A nanobody against a DUF4367 domain from Clostridiaceae

The target was a DUF4367 domain-containing protein from Clostridiaceae, represented by a sequence that may be only one domain of it. The binder was a nanobody of 112 residues, numbered sequentially rather than by an antibody scheme. All structures and outcomes described here were model predictions, and none was measured in an experiment.

Target sequence: MKKNASILLLIALAFTLLACKKDIPEAAYMDFITQLEEMNFSVNAEVTDKDILQGERRWLTVNETEHITVYLYDSGSSMEKDASNIDEGGTGYHNGNDSVEISWVSYPHFYKTDNIIILYVGEDETMIHALEDILGDQFAGYQG

Starting nanobody: EVQLVESGGGLVQAGGSLRLSCVASGIPLGNGILAWYRQPPGNERDWVATIGPDWIHNADSVKGRFTVSRDNAKNTLYLQMNSLEPEDTATYYCWDQRNLIWGQGTLVTVSS

In silico complex, binder last:
């Protein structure tokens, strides 16, 4: 098992097969996009594969250059449970059975609200300030 | 039709370097999740590394020596292999999570 597949790949495959049954509240997600647009960011969004985190993943392209991932959960408590699996630096994910060390291509910034987790991997201070204005302080990742 | 084609394998001395390529056709790589695996002669296929749109996860055995990257404009996944050891001898395969497809593999032989 370990030798033939990454824990990420096994987890992603299993959850993809199971996730199609639940209704996921989208109000917080749509409010987040609206707030970005009210700040004059252009946003293009697409649904994509699950990765490490358990939420349904959305890939946002912001101003055609920056990227944000949003993870949607069926409840605030499901979101908080998954958020608690991310270590303070944002480079580890530990859910009791699995332990994953993550190498990000830039600096990770994790935010949460309602039933969603928002991840920005990057260094653009305009983007970081906008996210803090909308979502408040990061709960994990680079604090620089 | 969807295909993944690996290339860049060959014979190299221990301590040497190789760069493998995996060219996708029939699908854009986009923001997908892709992986490299390897199968040593007479052994099972082992995971090497996985790459998402903004993250990488490497097997412990290759950390610091192998670097995975992607070029979406060329629809290509790369594996840069440095400080090669005889135990890295294997057929290397790329894998696409979304479509559940494998390439045909490229053989790497590391001589001592």
């Amino acid at each position: 098992m370990k030798k033939n597949a990454s824990i990420l790949l096994l987890i992603a495959l299993a959850f993809t097969l199971l996730a199609c049954k639940k209704d996921i509240p989208e109000a917080a997600y749509m409010d987040f996009i609206t707030q970005l647009e009210e700040m004059n960011f252009s946003v293009n969004a697409e649904v994509t594969d699950k990765d490490i985190l358990q939420g349904e993943r959305r890939w946002l392209t912001v101003n055609e250059t920056e990227h944000i991932t949003v993870y949607l959960y069926d409840s605030g408590s499901s979101m908080e449970k998954d958020a608690s699996n991310i270590d303070e630096g944002g480079t580890g994910y530990h859910n009791g059975n699995d332990s994953v060390e993550i190498s990000w291509v830039s600096y990770p910034h994790f935010y949460k609200t309602d039933n969603i987790i928002i991840l920005y991997v990057g260094e653009d201070e305009t983007m970081i300030h906008a996210l803090e204005d909308i979502l408040g302080d990061q709960f994990a990742g680079y604090q620089g | 039709e969807v295909q993944l084609v690996e290339s860049g394998g060959g014979l190299v001395q221990a301590g040497g370097s190789l760069r493998l390529s995996c060219v996708a056709s029939g699908i854009p790589l986009g923001n997908g999740i892709l992986a490299w695996y390897r199968q040593p002669p007479g052994n099972e296929r082992d995971w090497v590394a996985t790459i998402g749109p903004d993250w990488i996860h490497n097997a412990d055995s290759v950390k610091g020596r192998f670097t995975v990257s992607r070029d979406n404009a060329k629809n290509t996944l790369y594996l840069q292999m440095n400080s090669l050891e005889p135990e890295d001898t294997a057929t290397y395969y790329c894998w696409d999570q979304r479509n559940l497809i494998w390439g045909q593999g490229t053989l790497v032989t590391v001589s001592s």

The site on the target combined a strand running from V100 to W104, followed by V105, with the strand residues W59 and V121 and a polar, acidic loop around T48, D49 and D51. The nanobody's CDR2 lay along that strand and made backbone hydrogen bonds to it, while CDR1 and CDR3 reached the loop. At each step, a script made one or more replacements in the working design, the best found so far, and the variant was compared with it.

The first step changed N to L at position 31, in CDR1. The asparagine had hydrogen-bonded to the target's T48 and rested against W59. As a result of the replacement, predicted affinity decreased, and the working design stayed as it was. The variant could not be placed on the target with confidence. A leucine side chain cannot form hydrogen bonds, so losing the link to T48 may have mattered in this setting.

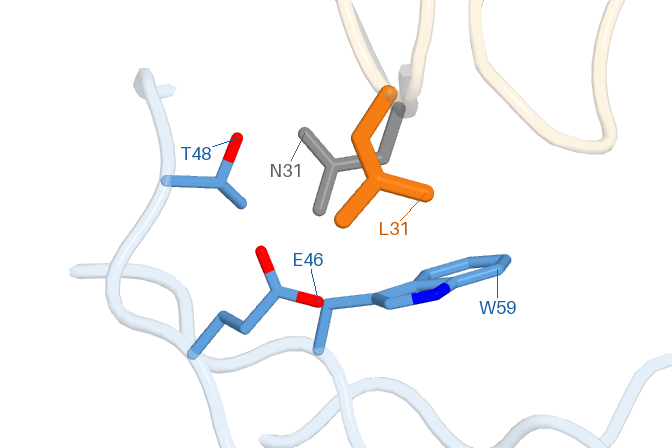
N to L at position 31 beside the target's E46, T48 and W59, with the old side chain in gray, the new one in orange and target residues in blue. The close-ups each come from a single predicted structure, whose polar contacts are dashed; some don't hold up in repeat predictions, and the text doesn't count them.

The next step combined N to D at position 31, I to A at position 33, D to E at position 54 and R to P at position 98. Besides the contacts of N31, I33 had touched the target's D51, D54 had paired its backbone with V105 and touched V121, and R98 had bonded to T48 and formed a salt bridge with D49. The computed outcome was negative for binding, and the set was dropped. No reliable pose emerged. Adding an acid and removing an arginine near an acidic loop may have hurt, but the effects could not be separated.

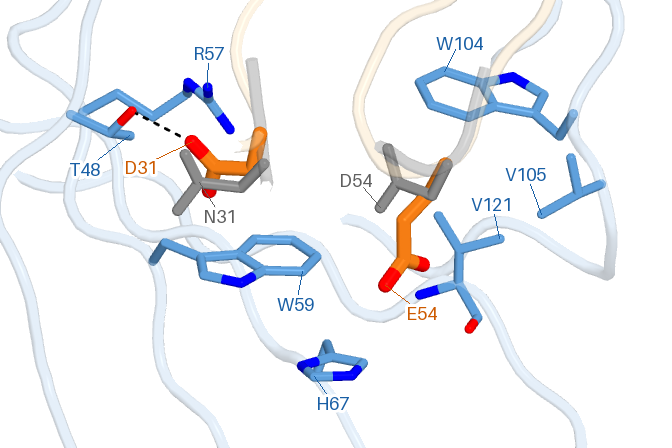
D to E at position 54 and N to D at position 31, with the target's T48, W59, V105 and V121.

D to Q at position 54 was then tried alone, where the CDR2 aspartate met the target's V105 and V121. The variant was predicted to perform better and became the working design. Glutamine kept the backbone bond to V105 and lay against W59, V105 and V121, while the binder's Q97 gained a hydrogen bond to the target's D49. A longer, neutral side chain probably suited this nonpolar patch better than a short, charged one, which is costly to strip of water.

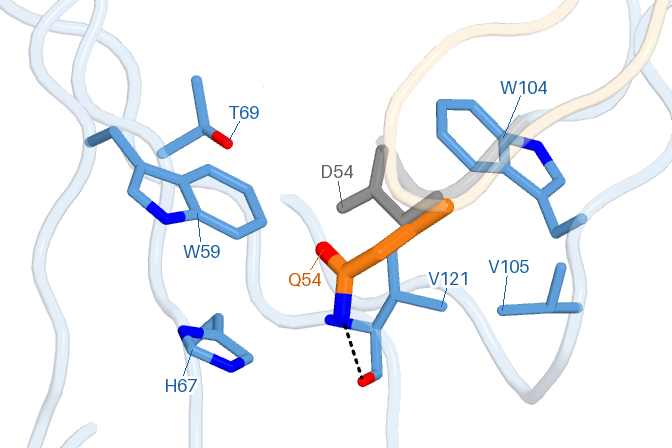
D to Q at position 54, with the target's W59, V105 and V121.

T to M at position 50 came together with Q to W at position 97. T50 had no consistent partner, whereas Q97, in CDR3, had hydrogen-bonded to the target's D49 and the backbone of K50. The pair greatly weakened predicted binding and was discarded. The model found no dependable pose. Tryptophan may have been unable to reproduce the glutamine's bonds, though the methionine could also have contributed.

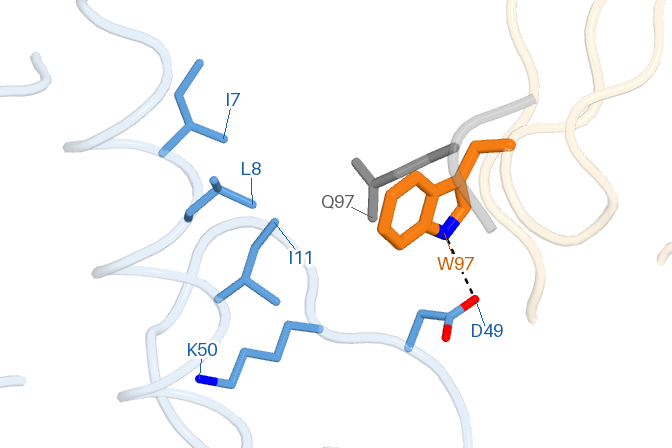
Q to W at position 97, with the target's L8, D49 and K50.

Another step made G to T at position 32, I to V at position 33, P to S at position 53 and I to P at position 56. The old residues had, respectively, grazed the target's D49, touched D51, leaned on W59 and paired backbones with S103. The expected hold on the target became far looser, and nothing was kept. The pose was uncertain. Proline lacks the backbone amide hydrogen used in strand pairing, which made position 56 a plausible but unproven culprit.

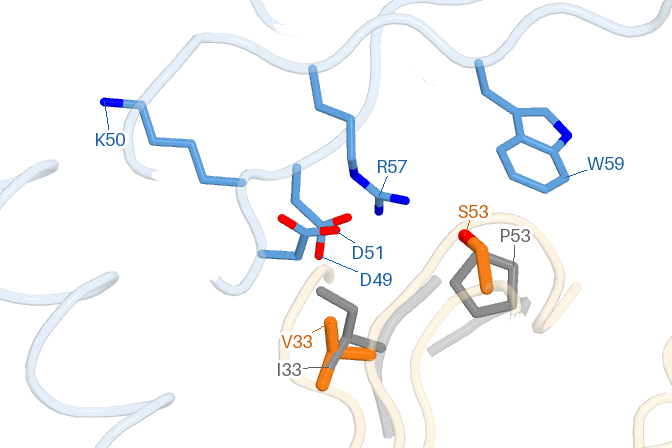
I to V at position 33 and P to S at position 53, with the variant laid onto the earlier design's pose near the target's D51 and W59.

I to T at position 56 followed, at the residue whose backbone bonded to the target's S103. With this replacement, predicted affinity increased, and the threonine was carried forward. The same backbone bond remained, so the contacts did not explain the gain. Threonine may have retained isoleucine's preference for a strand while exposing less nonpolar surface to water.

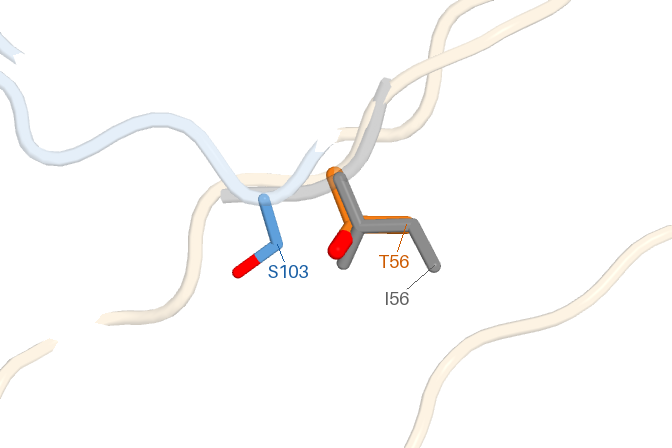
I to T at position 56, with the target's S103.

I to R at position 33 was paired with H to Y at position 57. I33 had rested on the target's D51, and H57 had touched V100 and bonded to the backbone of E101. The computed result was strongly negative for binding, so the working design stood. Arginine kept touching D51 and bonded to its backbone, while tyrosine met I52 and V100 but lost E101. In CDR3, Q97 lost its bonds to D49 and K50, and R98 its bond to T48. The larger side chains apparently made local contacts at the expense of the surrounding network.

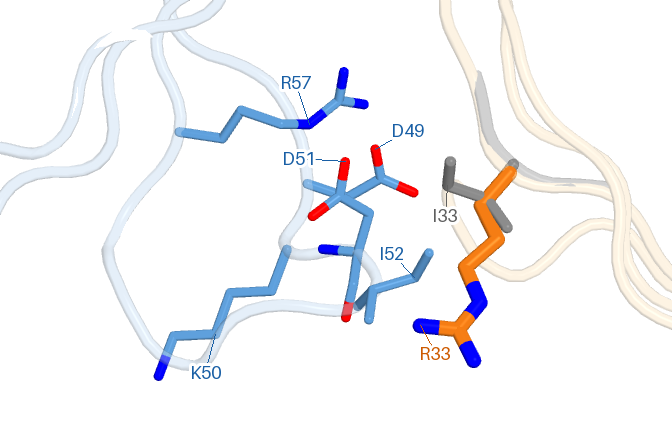
I to R at position 33, with the target's D49, K50 and D51.

N to L at position 31 was next tested in the updated design, where the asparagine bonded to the target's E46 and T48, bonded through its backbone to R57 and touched W59. The variant performed worse in the prediction and was set aside. Leucine retained only the W59 contact. The binder's R98 gained packing and a salt bridge with D49, but Q97 lost its bond to that residue. In this background, the gains seemed not to repay the lost hydrogen bonds.

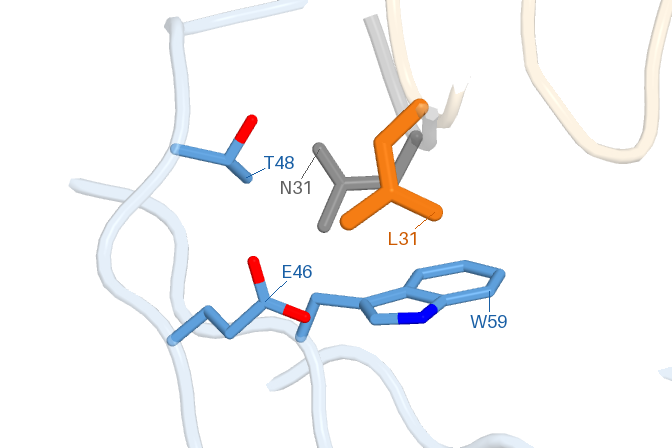
N to L at position 31, with the target's E46, T48 and W59.

Q to V at position 54 accompanied T to D at position 56. Q54 had covered the target's W59, V105 and V121, and the two residues had paired backbones with V105 and S103. These replacements sharply weakened modelled binding and were not retained. No trustworthy pose was obtained. Valine has less reach than glutamine and aspartate is a poor strand former, so either could have disturbed the pairing.

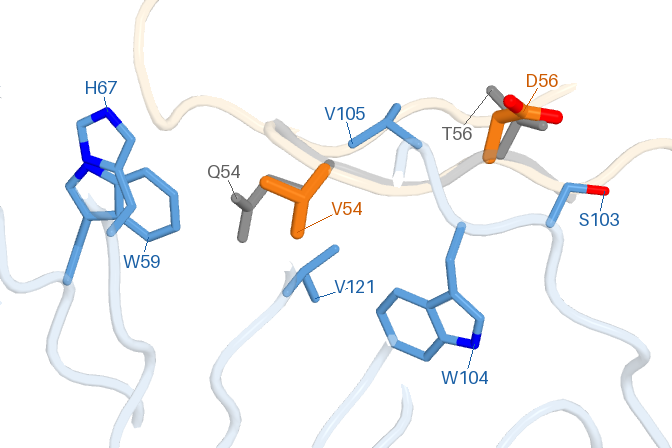
Q to V at position 54 and T to D at position 56, with the target's W59, S103, V105 and V121.

The following step made I to P at position 33, Q to N at position 54, W to I at position 55 and R to N at position 98. I33 had touched the target's D51, Q54 had covered the patch around V105, W55 had nestled among D51, I52, I102 and W104, and R98 had bonded to T48. The predicted hold was much looser, and the set was rejected. Its placement was unresolved. Shortening several contacting side chains probably cost buried surface, although no single replacement could be blamed.

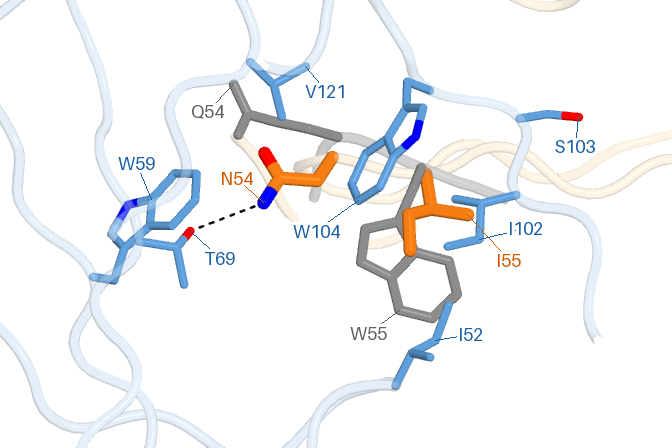
Q to N at position 54 and W to I at position 55, with the target's I52, W59, I102 and W104.

P to R at position 53 altered a CDR2 residue that leaned on the target's W59. Predicted affinity fell steeply as a result, and the proline stayed. The variant had no convincing pose. A long, charged side chain was probably hard to accommodate where a compact, nonpolar one had met the tryptophan, especially with the target's R57 nearby.

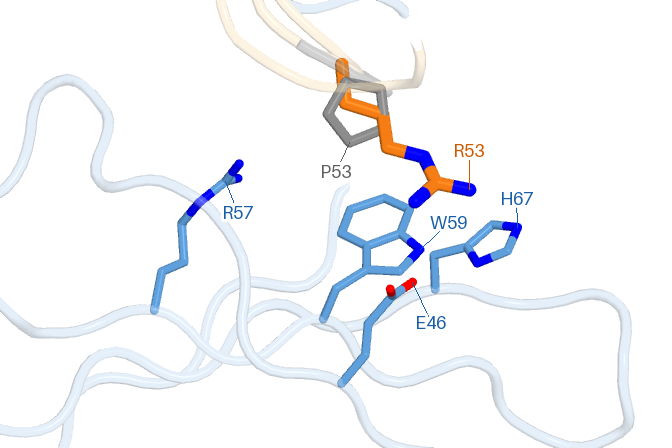
P to R at position 53, with the target's R57 and W59.

W to Y at position 55 changed the ring lying among the target's D51, I52, I102 and W104. The computed outcome was essentially flat for binding, and tryptophan was retained. Tyrosine touched the same residues. The binder's I33 added contacts with D49 and R57, and its H57 gained I52 but lost the bond to E101. Either aromatic ring appeared able to fill this space.

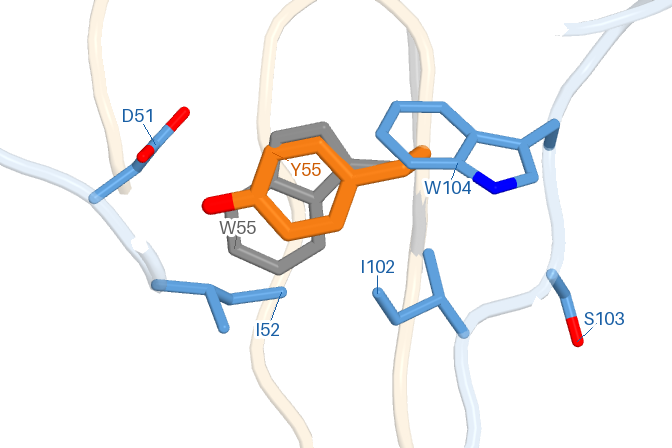
W to Y at position 55, with the target's D51, I52, I102 and W104.

H to T at position 57 replaced the histidine that touched the target's V100 and bonded to the backbone of E101. The variant was expected to perform better against the target and became the working design. Threonine preserved both interactions, and the binder's R98 gained a salt bridge with D49. A small, branched residue may have fitted the strand more comfortably, with the salt bridge an indirect benefit.

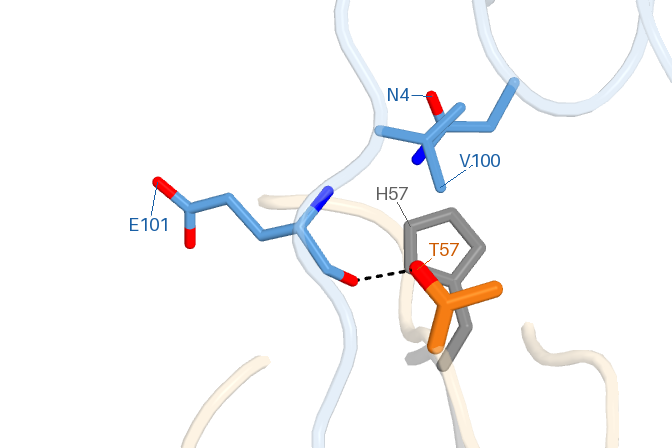
H to T at position 57, with the target's V100 and E101.

I to L at position 33 was made with R to L at position 98. I33 had touched the target's D51, and R98 had held T48 by a hydrogen bond and D49 by a salt bridge. The pair left predicted binding about as it was and was not adopted. L33 still touched D51, L98 lay against T48 and D49, and both bonded to D49 through their backbones. These contacts may have offset the lost arginine interactions, suggesting that the salt bridge was replaceable.

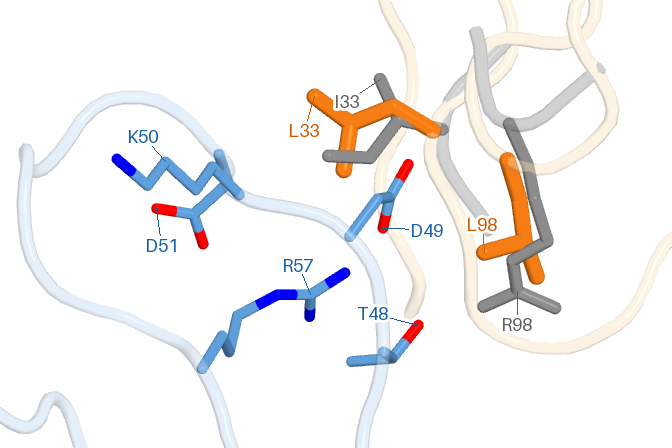
I to L at position 33 and R to L at position 98, with the target's T48, D49 and D51.

N to L at position 31 was then combined with G to L at position 32. N31 had bonded to the target's E46, T48 and R57 and touched W59, while G32 had only brushed D49. The modelled hold became tighter, and both leucines were carried forward. The pose shifted, with L31 resting on W59 and L32 finding no lasting partner. The binder's R98 gained packing against D49 as Q97 lost its bond there. Since L31 alone had fared worse in earlier backgrounds, its value seemed to depend on context. Replacing the flexible glycine may have reshaped CDR1, but L32 was never tested alone.

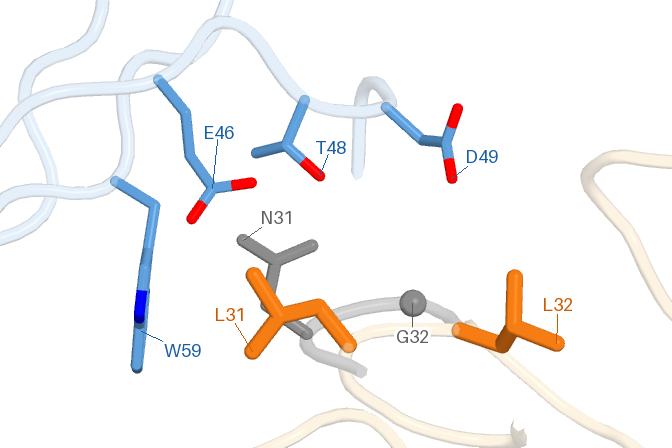
N to L at position 31 and G to L at position 32, with the target's E46, T48, D49 and W59.

A further step made L to I at position 29, P to V at position 53, T to I at position 57 and L to G at position 100. The binder's L29 and L100 had no stable contact with the target, P53 had touched W59, and T57 now lay against V100 and I102. With these replacements, predicted affinity rose, and all of them entered the working design. V53 and I57 kept their predecessors' partners, while I29 and G100 still had none. Branched, nonpolar residues plausibly suited those hydrophobic surfaces, but the unchanged contacts did not reveal which replacement helped.

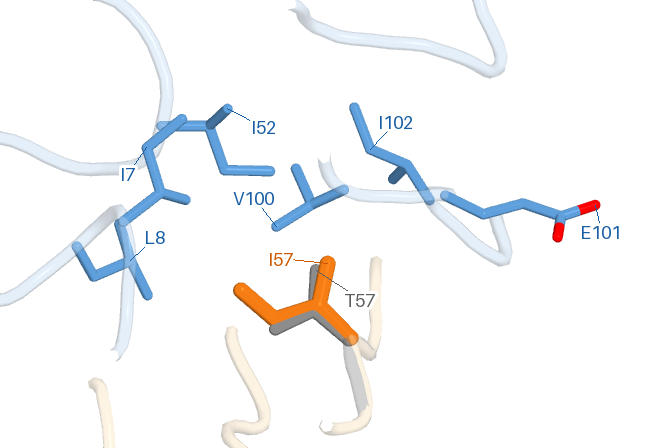
T to I at position 57, with the old binder laid onto the new pose beside the target's V100, E101 and I102.

I to Y at position 33 enlarged the residue resting on the target's D51. The computed outcome was markedly negative for binding, and isoleucine remained. Tyrosine touched K50 and D51 and bonded to R57, but the binder's Q97 lost its bond to the K50 backbone and R98 its packing on D49. As in the variant with arginine here, added bulk seemed to disturb the grip of CDR3 on the loop.

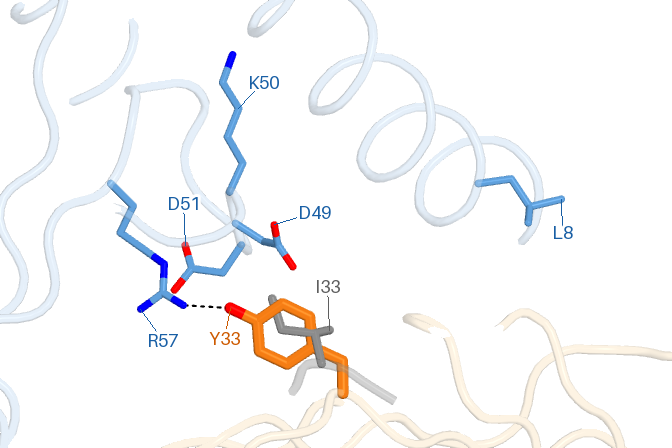
I to Y at position 33, with the target's D49, K50, D51 and R57.

T to D at position 50 changed a CDR2 residue that had come to touch the target's helical L8. In the prediction, the variant performed on par with the working design, which was kept. Aspartate still touched L8 and added a hydrogen bond to S6. The binder's L31, I33 and W47 gained contacts with E46, L8 and A5, respectively, while Q97 lost its bond to K50. The gains and losses appeared to cancel.

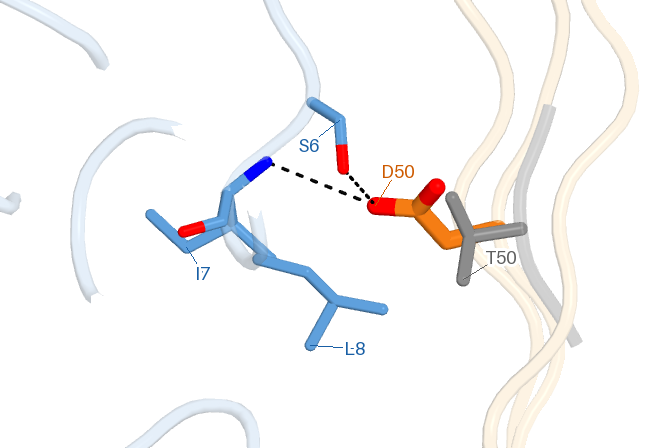
T to D at position 50, with the target's S6 and L8.

The best design overall carried I29, L31, L32, V53, Q54, T56, I57 and G100. It was predicted to bind far better than the starting nanobody, and its modelled interface was confident. Outside the CDRs, its framework residues D46 and K63 formed salt bridges with the target's K2 and E101.

Final nanobody: EVQLVESGGGLVQAGGSLRLSCVASGIPIGLLILAWYRQPPGNERDWVATIGVQWTINADSVKGRFTVSRDNAKNTLYLQMNSLEPEDTATYYCWDQRNGIWGQGTLVTVSS

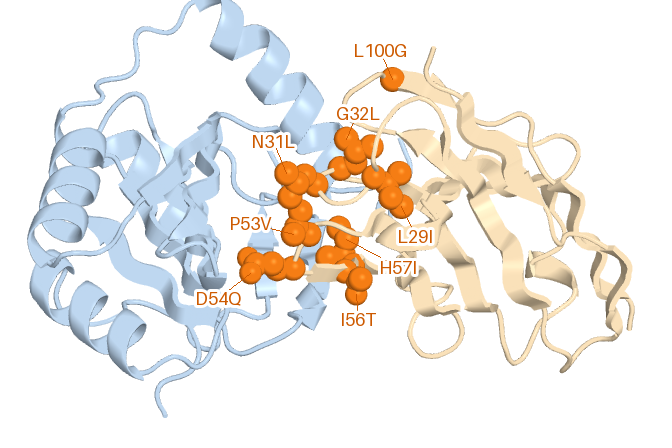
The whole final complex, with the target in pale blue, the binder in pale orange and the side chains that differ from the start as orange spheres.

For this target, the predictions favored a CDR2 that paired its backbone with the target's V105 and S103 through binder positions 54 and 56. They favored neutral glutamine at 54 to cover W59, V105 and V121, threonine at 56, and an aromatic ring at 55 among I52, I102 and W104. Compact, nonpolar residues suited position 53 against W59, and threonine or isoleucine suited 57 against V100. At the acidic loop, the preferred arrangement was a medium-sized aliphatic residue at 33, glutamine at 97 and arginine at 98, although leucines at 33 and 98 together did about as well. Leucine at 31 was favored only in a design that also had leucine at 32. The clearest things to avoid were arginine at 53 and tyrosine at 33. Combined replacements also cautioned, less firmly, against proline or aspartate at 56, loss of the ring at 55, and other bulky residues that won contacts of their own while loosening the hold of CDR3 on the target's D49 and K50.